Substitutions in a nanobody against a winged helix-turn-helix regulator

The target is a winged helix-turn-helix transcriptional regulator from Actinomycetes, or possibly one domain of it: MHSDQQICRTSQDAIEFIGRRWVGVVLIAGYLGASRFSEYRRFSAGISDRVLAQRLRELEQHGLIERTVVPTMPVQISYAPTPRGRSLVQALQPLVDWWHELPTPLTDAPTTPRESADTAGTGPRRS

The starting binder is a nanobody of 121 residues: QVQLVESGGRLVQTGGSLRLSCAASGDTSSILQMGWFRQAPGKEREFVAAINFIMYYPYYADSVAGRFTISRDNAKNTVALQMNSLKPEDTAIYYCAAGLGEESIYEFAYWGQGTQVTVSS

This is the structural model for those sequences.
């Protein structure tokens, strides 16, 4: 079997999935306790409602987020990670920890993890 | 148990910048998130920004996104709020808050006394 090319493409598929815009952010928001649409939007400043709804639907289709109708007055829609979705976010924890502990680079060039489309000049920051 | 002390509030001009700081002391090992709320005269207290200590994930109210940046210094149990492009509407008392639980990202159990920010036209 041609394992090394297939392994690279399999790893590339995983990286490309989690690296799609807003996918990781929405999963992390759910992992941290967001449930209503507005709570997810708060985590995802700059996302349009249309794009957020699309990401939630895609994640539901992948079995990573579960959409639930809560029978209250008025009726509420809840989005929560599935056990598989929580497991995926937990698998990211070592990468998040590794990045957080990275030494501050000696550079004049900005680097930023995420920036809103209408952001007014807060460049990248070192932690 | 947990004490929060804000600093850095002052008078600034429209378009200016200001950095607030909040230091946590006491039993800080149980803190899972810290953030900032504000209250303008005659208005209810509103969320500004918070950072989660589990995923190191900052998040913001829509009204300040792109202008404000929250950050954490793990070595000092300190969070900071960098406020750029300030507007008169940002005038408020800014409160530091800390949360202990993982079940709701909006539960903040400890509060500072507040620091006044005034943005003049």
């Amino acid at each position: 079997m041609h394992s090394d090319q297939q392994i690279c493409r399999t790893s590339q598929d995983a990286i490309e999935f989690i690296g799609r815009r807003w996918v990781g952010v929405v999963l992390i928001a759910g992992y941290l306790g967001a449930s209503r649409f507005s709570e997810y939007r708060r985590f995802s400043a700059g996302i349009s409602d249309r794009v957020l709804a699309q990401r939630l639907r895609e994640l539901e289709q992948h079995g990573l987020i579960e959409r639930t109708v809560v029978p209250t007055m008025p009726v509420q829609i809840s989005y929560a990670p599935t056990p598989r979705g929580r497991s995926l976010v937990q698998a990211l924890q070592p990468l998040v920890d590794w990045w957080h502990e990275l030494p501050t680079p000696l550079t004049d060039a900005p680097t930023t993890p995420r920036e809103s489309a209408d952001t007014a000049g807060t460049g990248p920051r070192r932690s | 148990q947990v004490q929060l002390v804000e600093s850095g509030g002052r008078l600034v001009q429209t378009g200016g910048s200001l950095r607030l700081s909040c230091a946590a002391s006491g039993d800080t090992s149980s803190i899972l998130q810290m953030g900032w709320f504000r209250q303008a005269p005659g208005k209810e207290r509103e969320f500004v920004a918070a950072i989660n200590f589990i995923m190191y994930y900052p998040y913001y109210a829509d009204s300040v996104a792109g202008r404000f940046t929250i950050s954490r210094d793990n070595a000092k149990n300190t969070v900071a709020l960098q406020m750029n492009s300030l507007k008169p509407e940002d005038t408020a008392i800014y409160y530091c808050a800390a949360g202990l639980g993982e079940e709701s990202i909006y539960e903040f159990a400890y509060w500072g006394q507040g620091t006044q920010v005034t943005v003049s036209s």

Numbering runs sequentially along each chain, with no antibody scheme. The site on the target is mostly helical. One stretch contributes Val25, Ile28, Tyr31 and Leu32, followed by Gly33 and Ala34 in a loop. Another contributes Glu39, Arg41, Arg42 and Phe43, and a third Val89, Gln93, Val96, Asp97 and His100.

All structures and outcomes here are model predictions, untested by experiment. Each candidate carries one substitution in the binder and is compared with the reference, the best design up to that point. The first reference is the starting nanobody, which has no reliably modelled position on the target.

With Ile105 to Phe in CDR3, predicted affinity decreases. Neither the reference nor the candidate settles into a dependable pose, so no contact explains why the larger, aromatic side chain does worse. Ile105 stays.

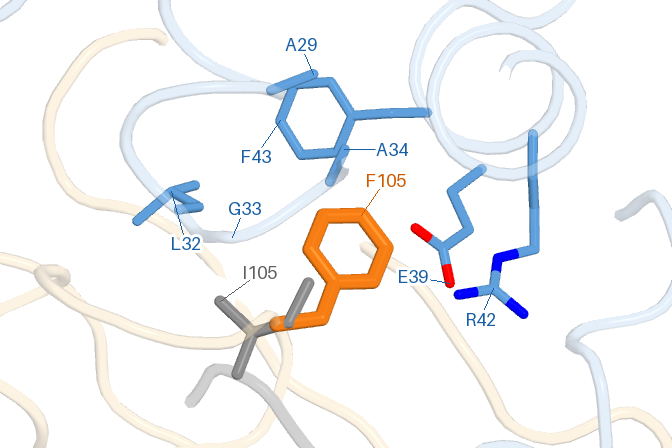
Ile105 to Phe near target Leu32, Arg42 and Phe43, with the old side chain in gray, the new one in orange and target residues in blue. Here and below, any dashes link polar atoms that lie close in one sampled model; only those that persist from model to model count as bonds in the text.

Checked in silico, Tyr106 to Val in CDR3 looks like a downgrade. A small branched hydrocarbon replaces a ring and its hydroxyl, but the pose remains uncertain and the cause cannot be traced. The reference is unchanged.

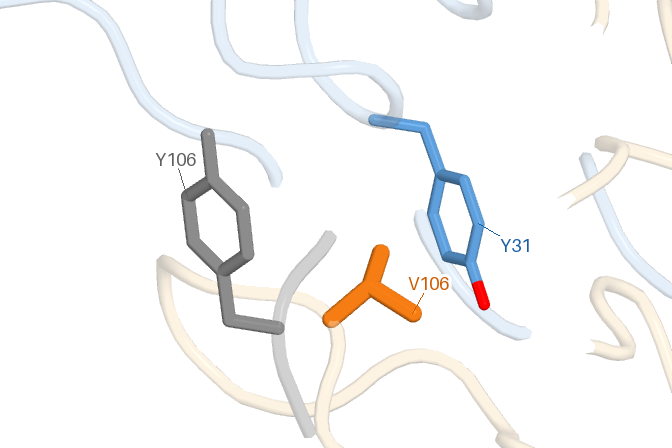
Tyr106 to Val near target Tyr31, with the old binder laid onto the new pose.

For Tyr57 to Ile in CDR2, the computed binding verdict is favorable. The nanobody now has a well-defined pose, in which Ile57 rests against target Val25. A compact aliphatic side chain plausibly fits this nonpolar helix surface better than a bulky phenol. This candidate becomes the reference.

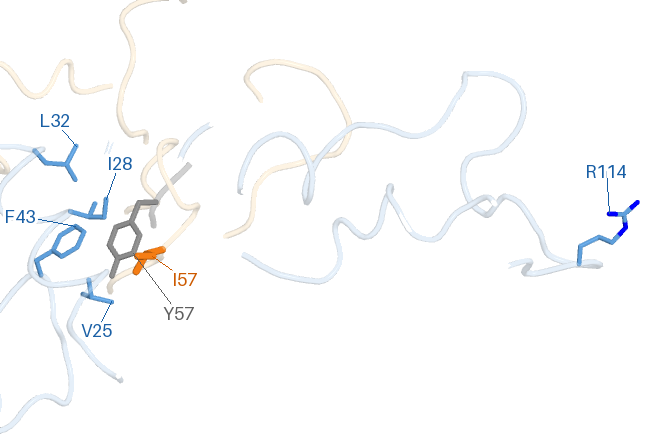
Tyr57 to Ile among target Val25, Ile28, Leu32 and Phe43.

With binder Leu32 to Tyr in CDR1, the modelled complex seems much more loosely bound. The leucine lies against target Tyr31 and Leu32, whereas the tyrosine leaves the nanobody without a reliable pose. The longer ring may crowd that hydrophobic contact. The leucine is kept.

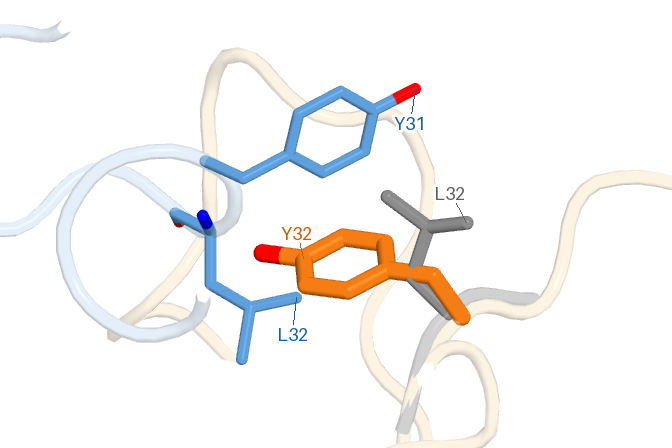
Binder Leu32 to Tyr beside target Tyr31 and Leu32, with the candidate laid onto the reference pose.

Predicted affinity falls sharply after Pro58 to His in CDR2. The proline makes no consistent contact with the target, yet histidine costs the nanobody its defined pose. The contacts offer no explanation, though a bulky side chain may be hard to accommodate in this part of the loop. Pro58 remains.

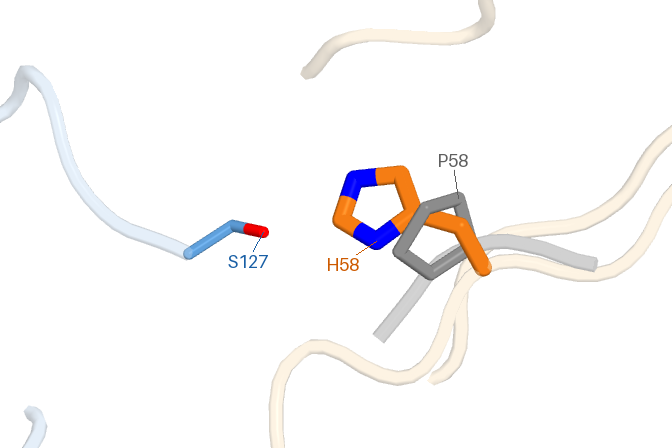
Pro58 to His near target Ser127, with the candidate laid onto the reference pose.

In silico, Ile105 to Thr looks like a major downgrade. In the reference, Ile105 nestles against target Ala29, Leu32, Gly33, Ala34 and Phe43, and with threonine the pose becomes uncertain. Threonine keeps the branching but is shorter and carries a hydroxyl, probably a poor match for this largely nonpolar patch. The substitution is dropped.

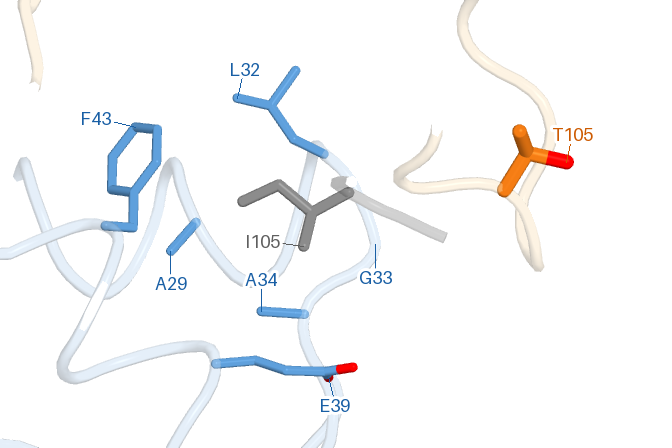
Ile105 to Thr by target Ala29, Leu32, Gly33, Ala34 and Phe43, with the candidate laid onto the reference pose.

The predicted verdict on Ile54 to Arg in CDR2 is strongly favorable. Ile54 sits against target Ile28, Tyr31 and Leu32, while Arg54 instead makes a backbone hydrogen bond to target Gln93, and the nanobody shifts. Binder Met55 gains contact with target Leu32, binder Tyr59 reaches target Arg42, and binder Ile57 moves from target Val25 to Ile28. Binder Leu32 loses target Leu32, and binder Ile105 loses target Ala29. Since the arginine forms no salt bridge, the benefit seems to come from reseating the whole interface. This is the new reference.

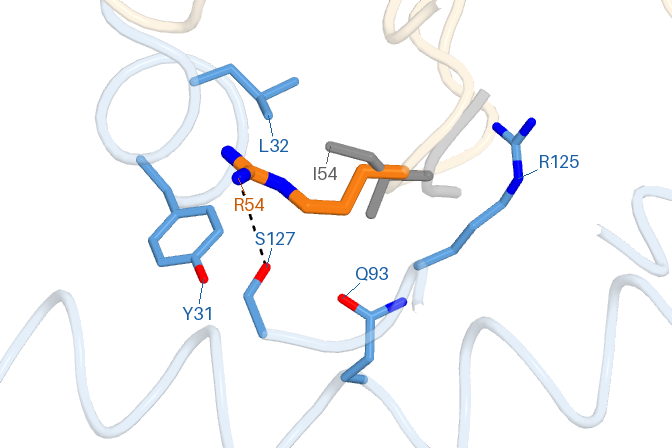
Ile54 to Arg near target Tyr31, Leu32 and Gln93, with the old binder laid onto the new pose.

With Tyr56 to Gln in CDR2, the complex is predicted to be far looser. Tyr56 lies along target Val96, Asp97 and His100 and hydrogen bonds to Asp97. Glutamine keeps only the His100 contact, in a shifted pose. It can donate hydrogen bonds too, but apparently cannot replace a ring that covers the helix while positioning a hydroxyl. Tyr56 is retained.

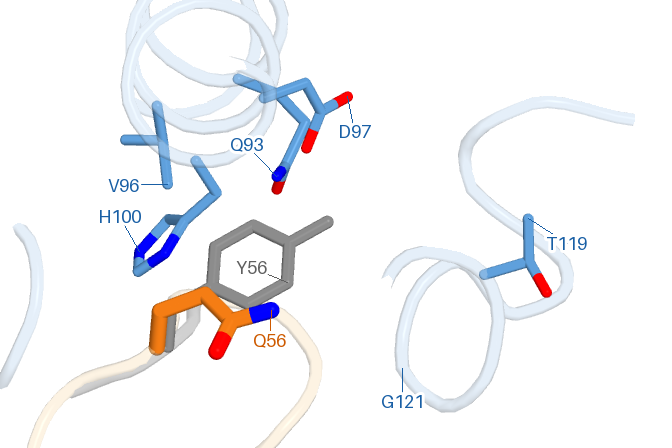
Tyr56 to Gln beside target Gln93, Val96, Asp97 and His100.

Computed affinity is roughly maintained after Ser29 to Gly in CDR1. Neither residue has a lasting contact with the target, which fits the indifference, although the pose does move. With no clear gain, the reference keeps its serine.

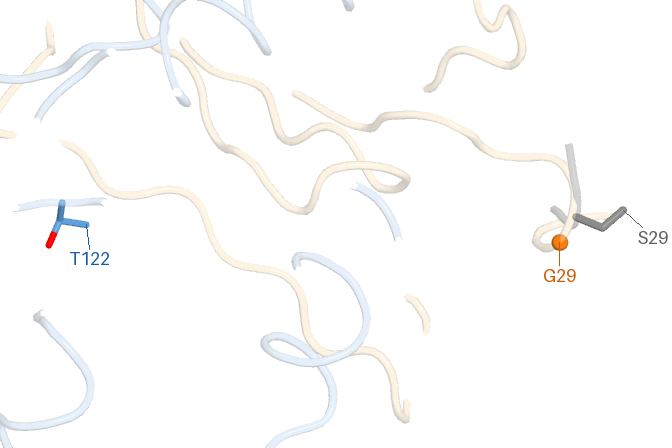
Ser29 to Gly near target Thr122.

Modelled, Phe53 to Val in CDR2 looks like a large step down. Neither side chain holds a steady contact with the target, but the pose changes. Binder Tyr56 loses its hydrogen bond to target Asp97, while binder Ile57 regains target Val25. The phenylalanine may support the loop shape that presents its neighbors, and it stays.

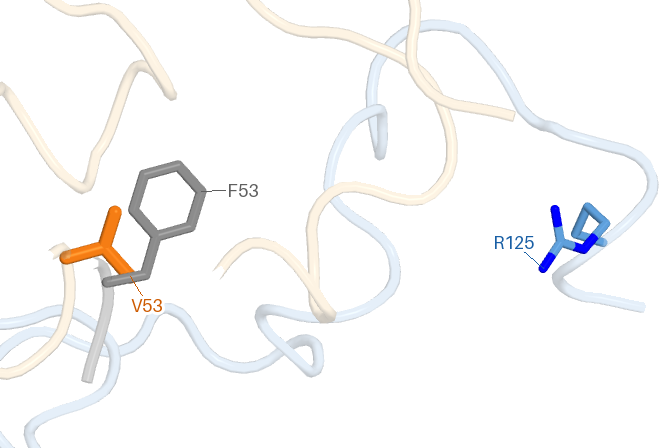
Phe53 to Val near target Arg125.

For Tyr59 to Thr in CDR2, the predicted verdict is strongly unfavorable. Both residues touch target Arg42 and Phe43, and in the shifted pose binder Met55 even adds a contact with target Gln93, so the contact partners alone do not explain the loss. A broad ring probably covers the flat guanidinium and phenyl groups better than threonine can. The reference stands.

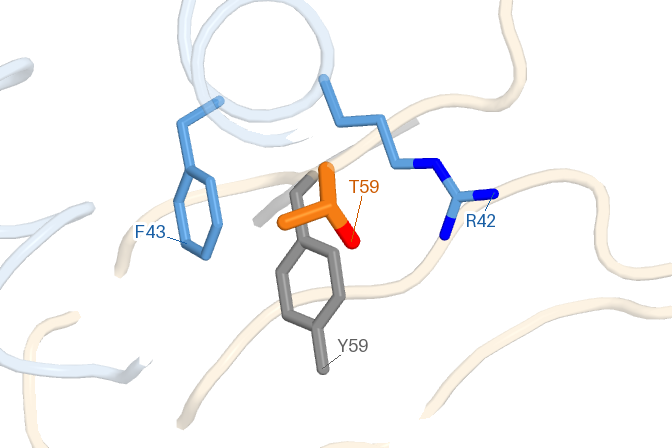
Tyr59 to Thr against target Arg42 and Phe43.

With Tyr56 to Arg, the modelled complex seems much less tightly bound. Arginine could in principle pair with target Asp97, but no dependable pose emerges to replace the tyrosine's packing and hydrogen bond. Complementary charge appears insufficient without the ring. The candidate is set aside.

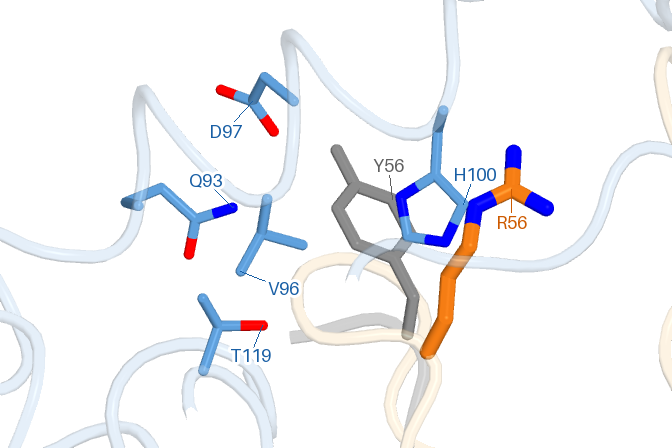
Tyr56 to Arg near target Val96, Asp97 and His100.

Predicted affinity drops steeply following Arg54 to Pro. The backbone hydrogen bond to target Gln93 survives, but the pose shifts and two others disappear: binder Tyr56 to target Asp97, and the backbone link from binder Tyr60 to target Arg42. Proline's restricted backbone may distort CDR2, and the Gln93 bond alone evidently does not account for the arginine's advantage. Arg54 is kept.

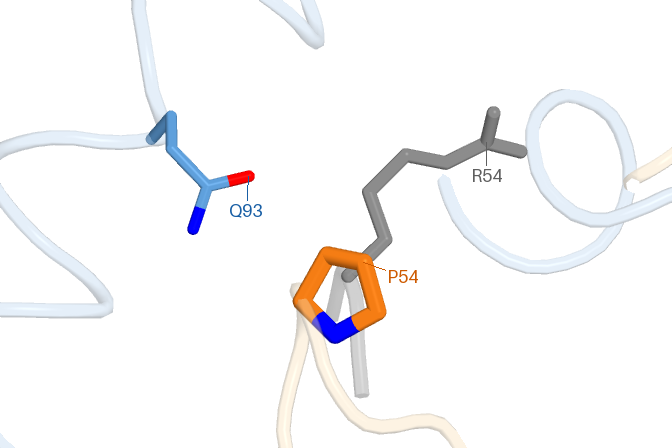
Arg54 to Pro beside target Gln93, with the old binder laid onto the new pose.

Checked computationally, Tyr56 to Asn looks like a severe downgrade. The pose is no longer well defined, and the short amide is unlikely to span target Val96, Asp97 and His100 as tyrosine does. Together with glutamine and arginine, this suggests that polar groups alone cannot serve here. Tyr56 stays.

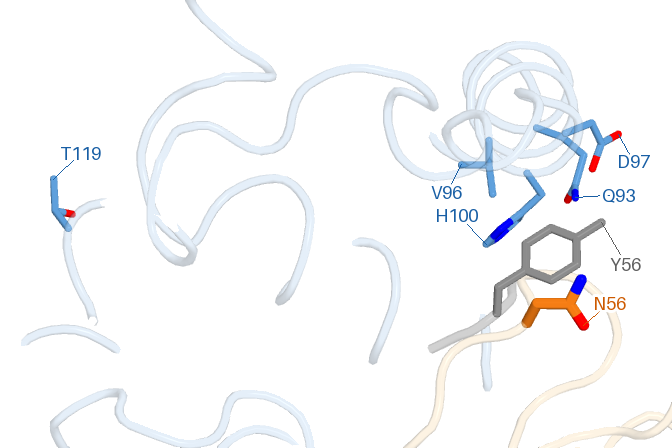
Tyr56 to Asn near target Val96, Asp97 and His100.

The computed verdict on Tyr106 to Asp is favorable. Tyr106 packs against target Glu39 and Arg42 and hydrogen bonds to Arg42. Asp106 forms a salt bridge with that arginine, at the price of sitting near the like charge of Glu39. The pose adjusts, and binder Ile105 gains contacts with target Ala34 and Arg42. The ion pair and added packing seem to outweigh the repulsion, whereas the valine tried earlier could offer arginine no polar partner. This candidate takes over as the reference.

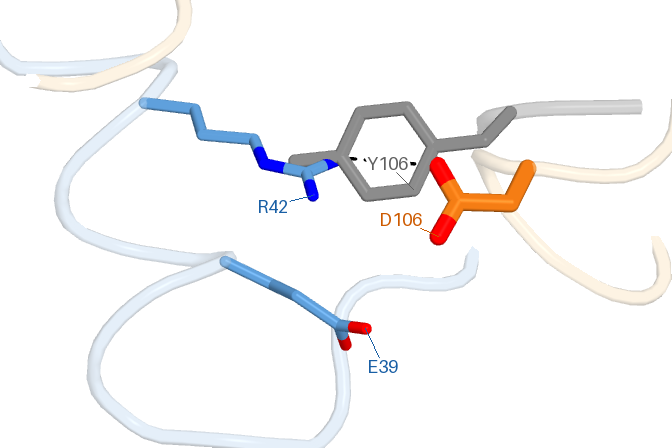
Tyr106 to Asp beside target Glu39 and Arg42.

With Pro58 to Gly, the predicted complex seems about as tightly bound. Proline only grazes target Phe43 and glycine has no persistent contact, while binder Ile105 picks up a backbone hydrogen bond with target Leu32. Set beside the earlier histidine result, this suggests that position 58 needs a small residue more than it needs proline's rigidity. The substitution is not carried forward.

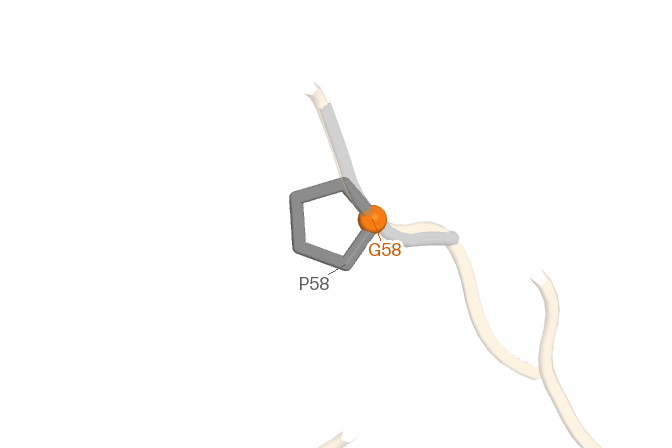
Pro58 to Gly, with no target residue close enough to be drawn.

Predicted affinity decreases after Ile105 to Ala. Isoleucine contacts target Leu32, Gly33, Ala34, Glu39, Arg42 and Phe43, while alanine just brushes Leu32. Binder Asp106 also loses its salt bridge to target Arg42, along with its proximity to Glu39. Ile105 thus seems both to fill the patch and to hold its neighbor in place, and it is retained.

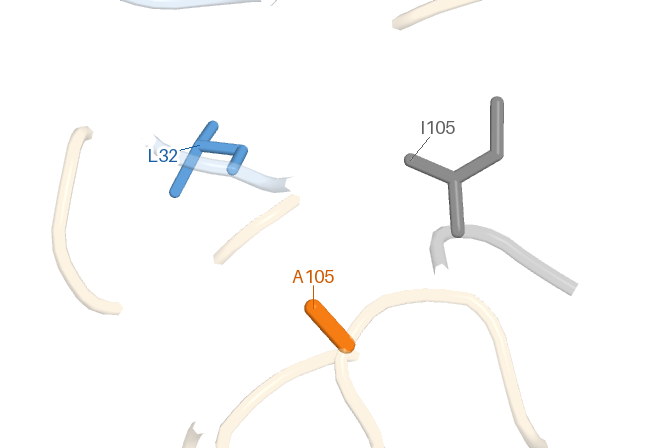
Ile105 to Ala near target Leu32, with the old binder laid onto the new pose.

The best design overall combines Tyr57 to Ile, Ile54 to Arg and Tyr106 to Asp. It has a confidently modelled interface and is predicted to bind far better than the starting nanobody: QVQLVESGGRLVQTGGSLRLSCAASGDTSSILQMGWFRQAPGKEREFVAAINFRMYIPYYADSVAGRFTISRDNAKNTVALQMNSLKPEDTAIYYCAAGLGEESIDEFAYWGQGTQVTVSS

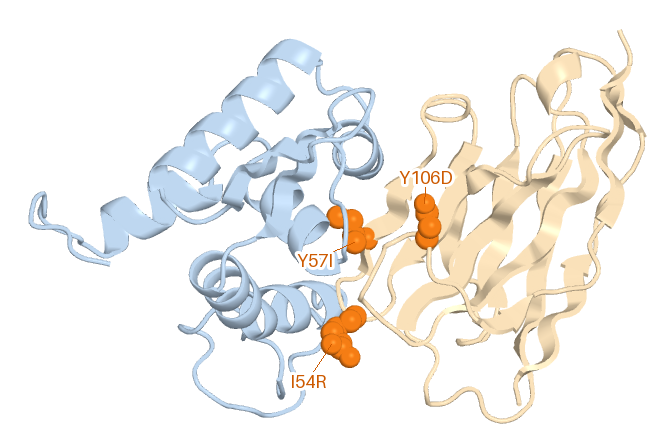
The whole final complex, with the target in pale blue, the binder in pale orange and the side chains that differ from the start as orange spheres.

The predictions favor a binder that covers the target's nonpolar patch around Ile28, Leu32 and Phe43 with medium-sized hydrophobic side chains, here Met55, Ile57 and Ile105. At binder position 105, isoleucine outperforms larger, smaller and more polar replacements, each tried in a different reference. Two binder tyrosines flank this core: Tyr56 packs along target Val96 and His100 and hydrogen bonds to Asp97, while Tyr59 covers target Arg42 and Phe43. Arginine is the preferred residue of those tried at binder position 54, apparently for the pose it allows.

The target's basic residues are best met with acids, as binder Asp106 pairs with Arg42 and framework Asp62 with Arg41. Target Arg42 also receives packing from binder Phe47 and a backbone hydrogen bond from binder Tyr60, though these framework positions, like Met55, are untested by substitution. The models argue against removing the binder's rings at 53, 56 or 59, placing proline at 54, or adding bulk at 32 or 58. A residue with no steady target contact, such as binder Phe53, may still be needed to shape the loop that carries the interface.